# Editing a minibinder against a Xanthomonas TIR domain

The target is a TIR domain-containing protein from Xanthomonas, and the sequence used may be just one domain of it.

Target sequence: MTKKRAFISFDYHHDEGAKTMLAGQAKLPDSPFDFKDNSVDEHLTGDWQEKVKRRMDNVDVVIVLCGQHTHTAMGVAAELRIAKEKNKPYFLLAAYSDKTCTKPTSASETDKLYNWTWDNLKILIGGGR

Starting 77-residue minibinder: QTLKEEARKIVKIASKELSAETVDEHKSLIEDLVSYFEDERREELESMAEKIKNAKSSEEKARLIKEFFARVLELLQ

Structure prediction before any mutation:
């Protein structure tokens, strides 16, 4: 299986633990994805948006990890909008099974919030929707 | 423009959710909004954020956050 290069968009203030777990799944032997950059600090100033655009040119898919506060996470909202502008494949993944998860403001009404399961990850990374 | 449009939407949502019971839920958004602006606009918002941080009650904090959000919406016009 050829691994897809993934960009993980997440609410750094609240969901770093969930992102760390997802990064851990990327390391499993049968993982369908890998990711190039494990940066946890993002600034919303200067050329930040241009840096995000550059990073997205180097990935195959954007994983939008949605937690309880994602609907007010400026970084996630902007990253998803940039992914849409660049026609990058993306999907929204619920960070928690036992908590209400919210979508970023840049998500469309038709964007599904998928449950975080290994089977779903394999399908979603492969392009199934 | 992309980040500005999303910031405007987010501040309106956060303003509707704001109450004395939810004041601590807005800390990260306040930090992000300060970071979005530069120069004297950032300095103004940093001063307002410091007053929010030092507020002595949830009611005072909510009032100050409401003022902060209103000012941000003016700056985003």

The target's site combines helical residues, including M74, A77 and R81, with loops bearing H13, L44, H71, T72 and T105. The binder meets it mainly with its first two helices. All structures and binding changes here are computational predictions, not measurements.

Each design edits the working design, the best so far, and is compared with it. Unless marked as the target's, residues belong to the binder.

## E31Y/D32Q

In helix 2, E31 grazes target H13, while D32 hydrogen-bonds to it and packs against target L44. The pair is computed to be strongly unfavorable. Y31 finds no steady partner. Q32 bonds to the backbone of target M74 instead of H13, and Y36 loses contact with that methionine. The lost histidine bond may contribute.

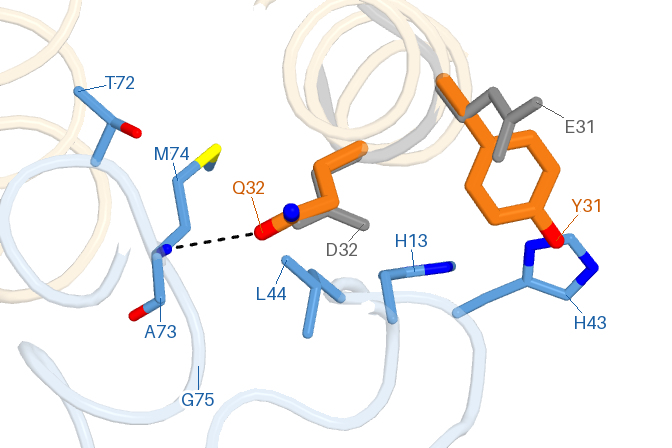
E31Y/D32Q near target H13, L44 and M74, with old side chains gray, new ones orange and target residues blue. Here and below, any dashes link polar atoms that lie close in one sampled model; the discussion ignores those that don't recur across predictions.

## S28N/R42Q

S28 in helix 2 rests against target H13, and R42 in helix 3 brushes target T45. These edits are computed to be very unfavorable. N28 still meets the histidine and Q42 has no steady contact, small differences that do not explain the drop.

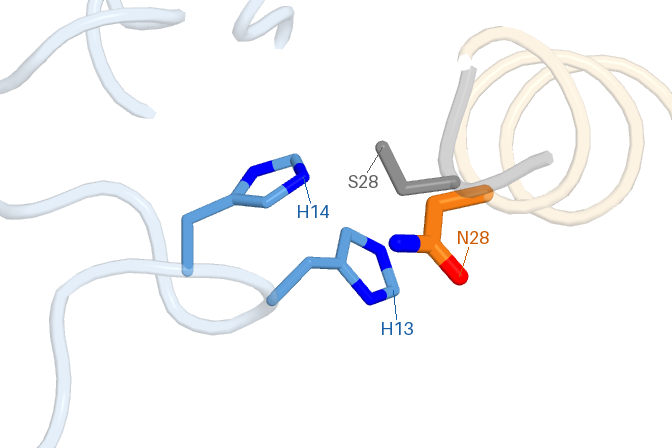
S28N beside target H13 and H14.

## E17N/D32Q

E17 in helix 1 hydrogen-bonds to target H71, and D32 to target H13. Replacing both is computed to be highly unfavorable. N17 loses its partner, and Q32 bonds instead to the target backbone at T72 and M74. Both Q32 designs give up the H13 bond, suggesting that backbone bonds are a poor substitute.

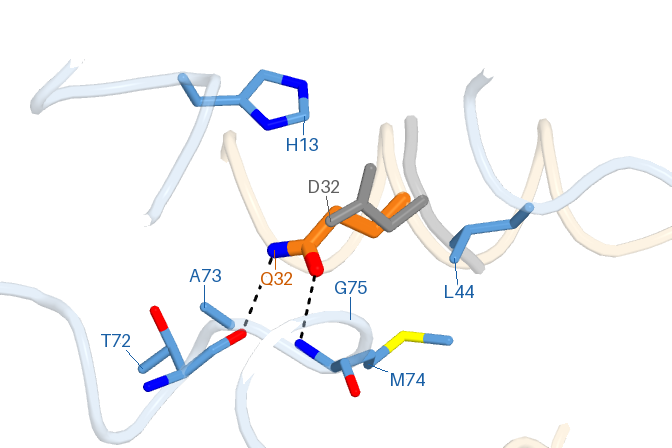
D32Q among target H13, L44, T72 and M74.

## I10H/L33F

I10 in helix 1 packs against target T72, M74 and T105, and L33 in helix 2 also meets M74. The result is computed to be strongly unfavorable, with no reliable pose. Rigid rings may fit poorly where aliphatic side chains surround the methionine.

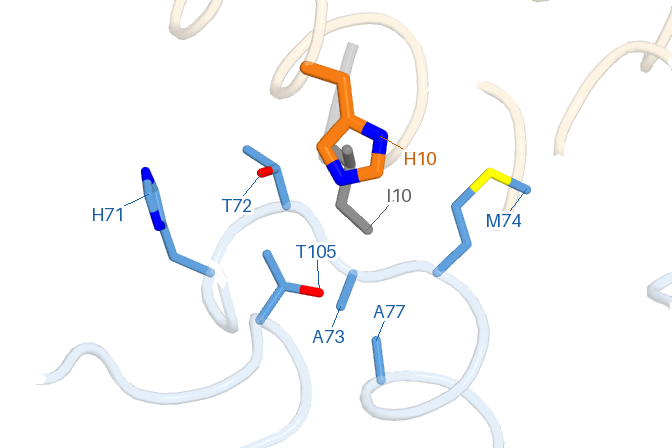
I10H, overlaid on the earlier pose, near target T72, M74 and T105.

## E6R/L33K

E6 in helix 1 forms a salt bridge with target R81, hydrogen-bonds to target T105 and touches target A77 and S106. L33 lies against target M74. This combination is computed to be severely unfavorable, and its placement is uncertain. Plausibly, R6 repels the target arginine while K33 brings charge into a hydrophobic patch.

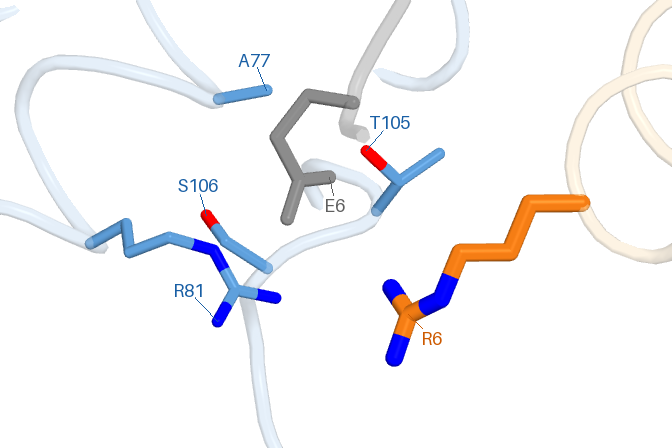
E6R, overlaid on the earlier pose, by target R81 and T105.

## E6Q/E25K

E6 pairs with target R81, while E25 in helix 2 only skims target H69. Together the edits are computed to be very unfavorable, leaving no trustworthy pose. Glutamine keeps glutamate's shape without its charge, which hints that the salt bridge matters, though K25 could also be responsible.

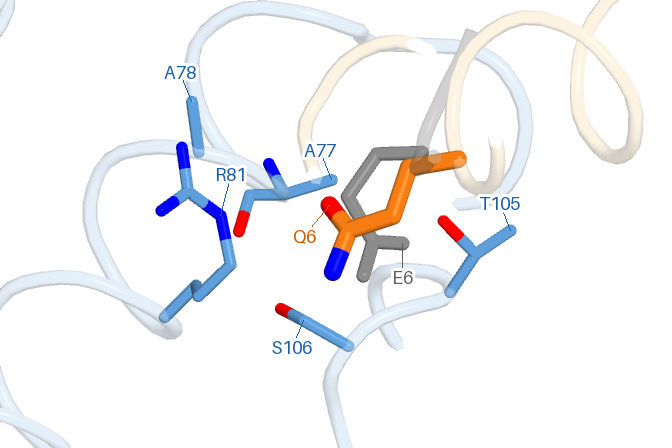
E6Q near target A77, R81 and T105.

## I10R/R42L

I10 nestles among target T72, M74 and T105, whereas R42 hardly reaches target T45. The exchange is computed to be unfavorable by a wide margin, and the binder cannot be placed with confidence. A long, charged side chain probably suits this largely nonpolar spot badly.

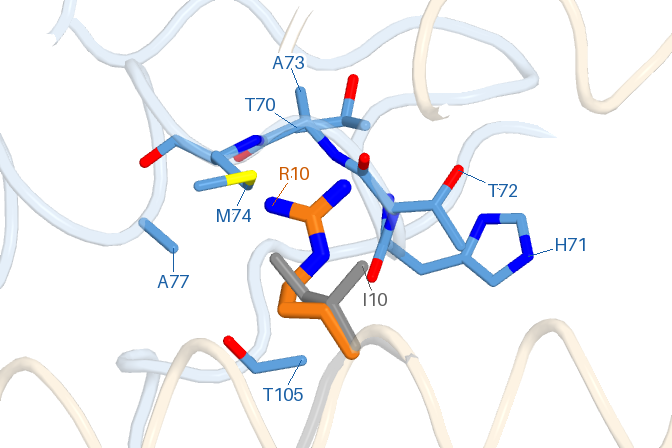
I10R, overlaid on the earlier pose, among target T72, M74 and T105.

## I10V/E38D

These edits shorten I10, which touches target T72, M74 and T105, and loop residue E38, which grazes target G46. Their effect is computed to be strongly unfavorable. V10 no longer reaches T105, D38 has no steady partner, and L29 and Y36 come off target M74. Valine may underfill the space.

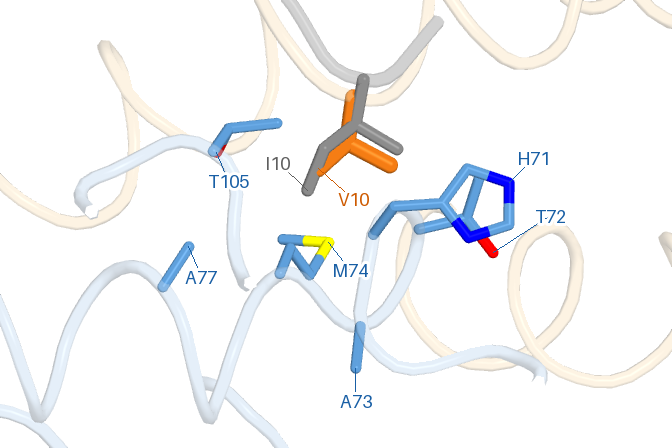
I10V beside target T72, M74 and T105.

## K9M/E38D

K9 in helix 1 packs against target T105, close to the like charge of target R81. E38 brushes target G46. The pair is computed to be highly unfavorable. The binder shifts, M9 scarcely meets T105, and L3 and Y36 leave target M74. Any relief of repulsion seems outweighed, perhaps because of D38, which the previous design shares.

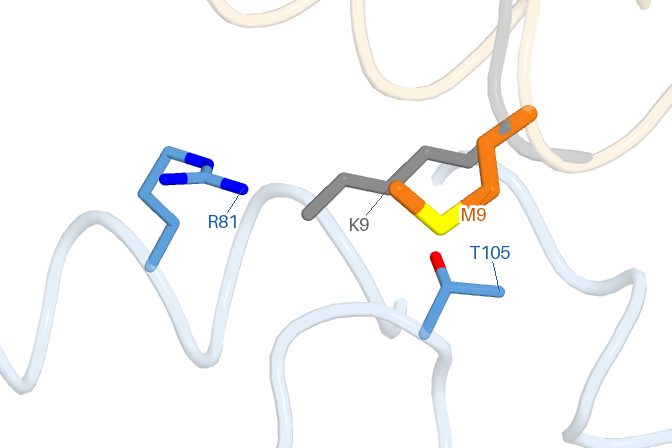
K9M near target R81 and T105.

## E6W/L29V

E6 engages target R81 and T105, and L29 in helix 2 packs against target M74. This design is computed to be very unfavorable and has no dependable pose. Bulky tryptophan cannot form the salt bridge, and valine may fall short of the methionine.

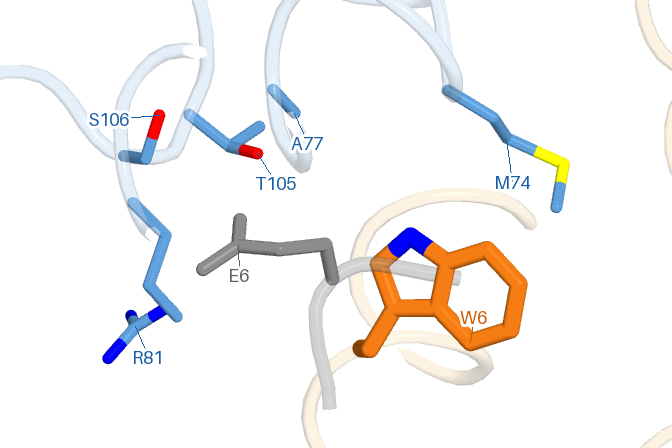
E6W, overlaid on the earlier pose, near target M74, R81 and T105.

## L3V/E6T

L3 in helix 1 contacts target L44, W48 and M74, one turn from E6 and its bridge to target R81. The change is computed to be strongly unfavorable, with the binding position unresolved. Both replacements are shorter and beta-branched, so lost charge, reach or helix stability could each contribute.

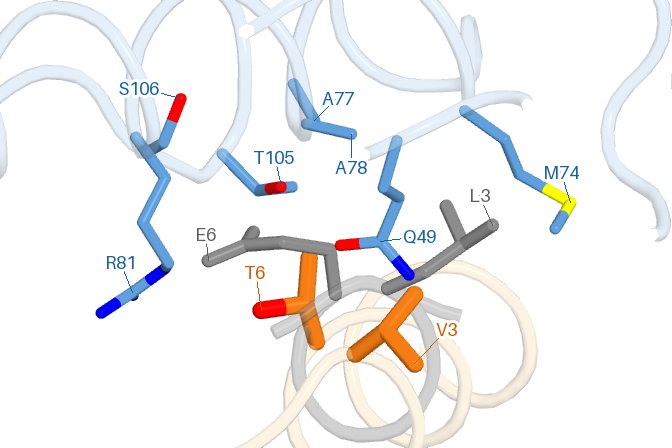
L3V/E6T, overlaid on the earlier pose, by target Q49, M74 and R81.

## S35R/F37M

S35 in helix 2 lightly touches target L44 and T45, and loop residue F37 has no steady target contact. The pair is computed to be favorable and becomes the working design. R35 hydrogen-bonds to target Y12 and packs against target H43 and T45. Its reach may help, although M37, still without a partner, could act indirectly.

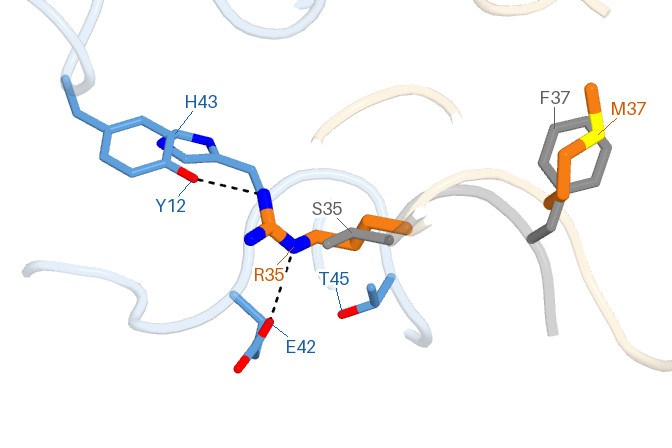
S35R/F37M near target Y12, H43 and T45.

## T2A/L3Y

T2, in the N-terminal loop, packs against target R81 and hydrogen-bonds to target E85. L3 meets target L44 and M74. Editing them is computed to be unfavorable. A2 keeps the packing but lacks a hydroxyl for the bond. Y3 lies against target A78 instead, perhaps too large for leucine's place.

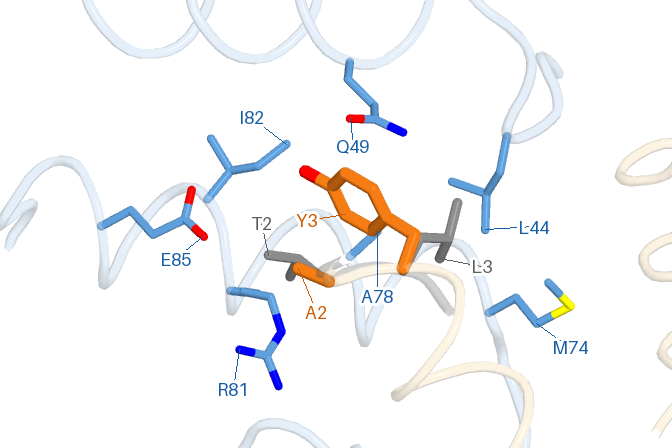
T2A/L3Y among target M74, A78, R81 and E85.

## K9N/R35H

K9 rests on target T105, while R35 reaches target Y12, H43 and T45. Here the outcome is computed to be unfavorable. N9 loses steady contact, H35 bonds only to the backbone of target H43, and E6 slips off target S106. Reduced reach at either position could be the cause.

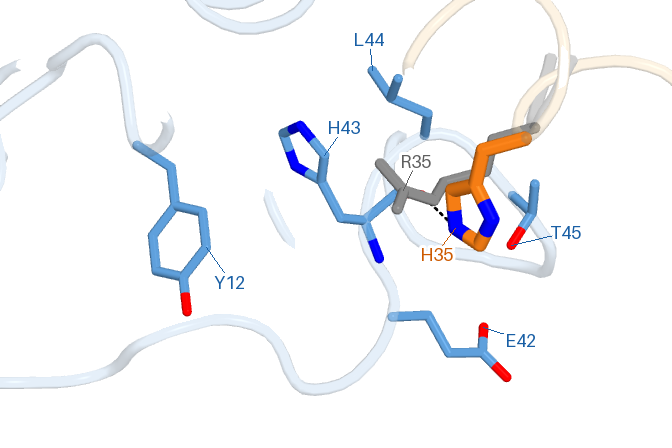
R35H near target Y12, H43 and T45.

## E5M/I13F

In helix 1, E5 skims target R81, and I13 skims target H71, T72 and T105. The edits are computed to be very unfavorable. M5 has no steady partner. F13 packs against target H71, but E17 loses its bond there and K9 leaves target T105. The ring may crowd out a useful polar contact.

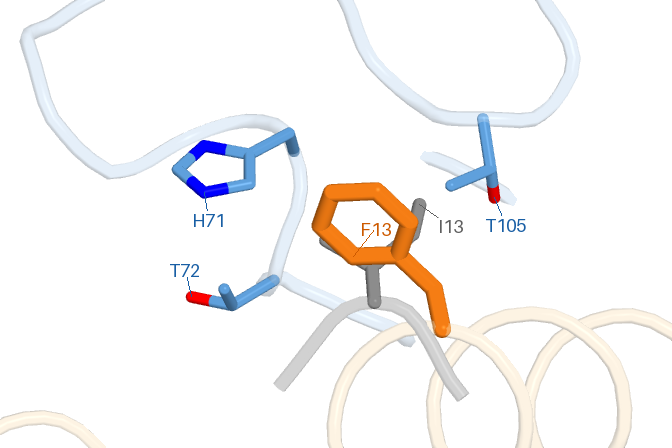
I13F beside target H71, T72 and T105.

## E6D/R35L

E6 bridges to target R81 and bonds to target T105 and the S106 backbone. R35 contacts target Y12, H43 and T45. The pair is computed to be about neutral, and the working design stays. D6 keeps the salt bridge without those hydrogen bonds, and L35 makes only glancing contact. This suggests that charge matters most at position 6 and that R35's contacts are dispensable.

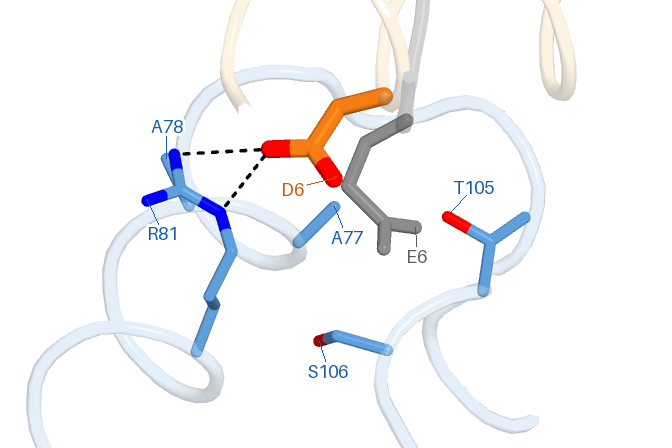
E6D near target A77, R81 and T105.

## Q1S/S28G

Q1, at the N-terminus, has no steady partner, and S28 lies against target H13. This design is computed to be favorable and is carried forward. S1 brushes target R81 and E85, the G28 backbone hydrogen-bonds to target H13, and I13 settles against target T72. Removing the side chain may let the histidine approach the helix.

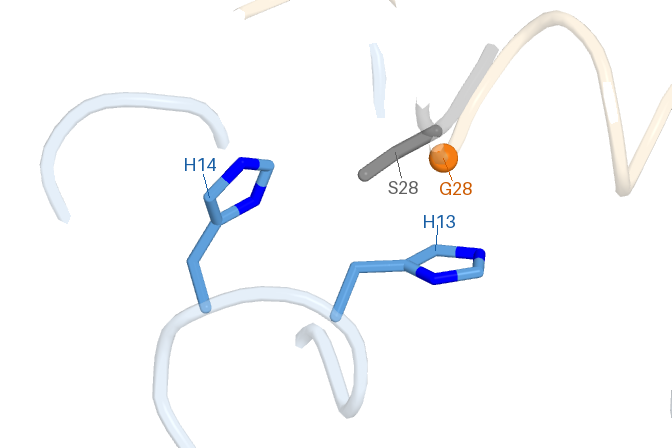
S28G beside target H13 and H14.

## A14L/G28Q

A14 in helix 1 grazes target T72, and G28 bonds through its backbone to target H13. Enlarging both is computed to be strongly unfavorable. L14 packs against target T72 and Q28 against target H13 and H14, but the backbone bond disappears and E6 leaves target T105 and S106. The added bulk probably displaces the binder.

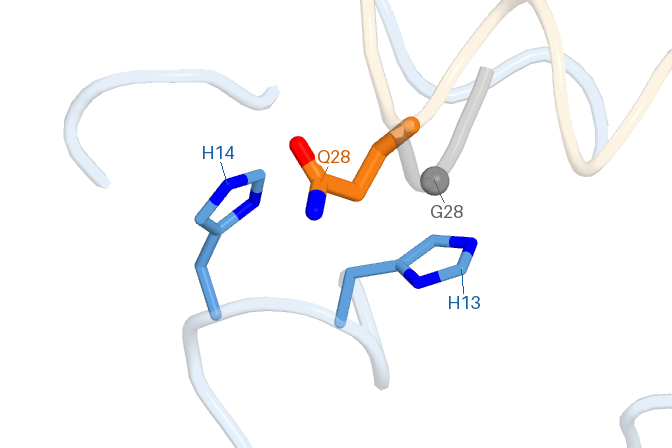
G28Q beside target H13 and H14.

## What this target wants

The best design carries Q1S/S28G/S35R/F37M. It is computed to be favorable relative to the start, with a confidently predicted interface.

Final sequence: STLKEEARKIVKIASKELSAETVDEHKGLIEDLVRYMEDERREELESMAEKIKNAKSSEEKARLIKEFFARVLELLQ

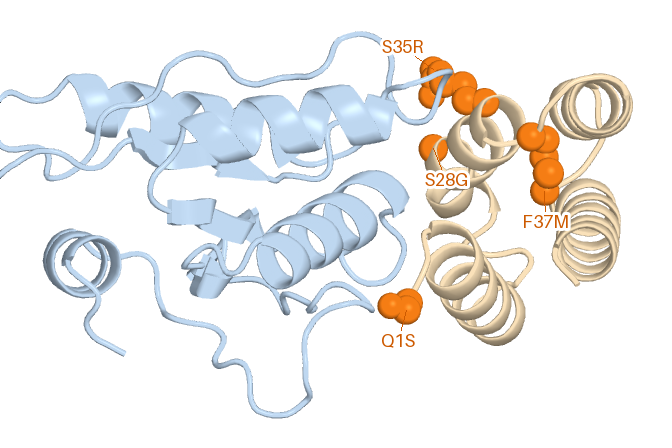
The final complex, with the target pale blue, the binder pale orange and changed side chains as orange spheres.

Because edits came in pairs, single-residue preferences are inferences. The predictions favor a hydrophobic cluster of A7, I10, L29, L33 and Y36 around target M74, with isoleucine kept at 10 and leucine at 3, 29 and 33. They also favor an acid at position 6 facing target R81, E17 bonding to target H71, D32 bonding to target H13, and a very small residue at 28. K9 appears worth keeping against target T105 despite the nearby like charge. Position 35 accepts arginine or leucine, and R35 is not among the final design's main contacts.

The predictions argue against losing the negative charge at 6, putting charges, new rings or shorter side chains into the cluster, and adding bulk at 13, 14 or 28.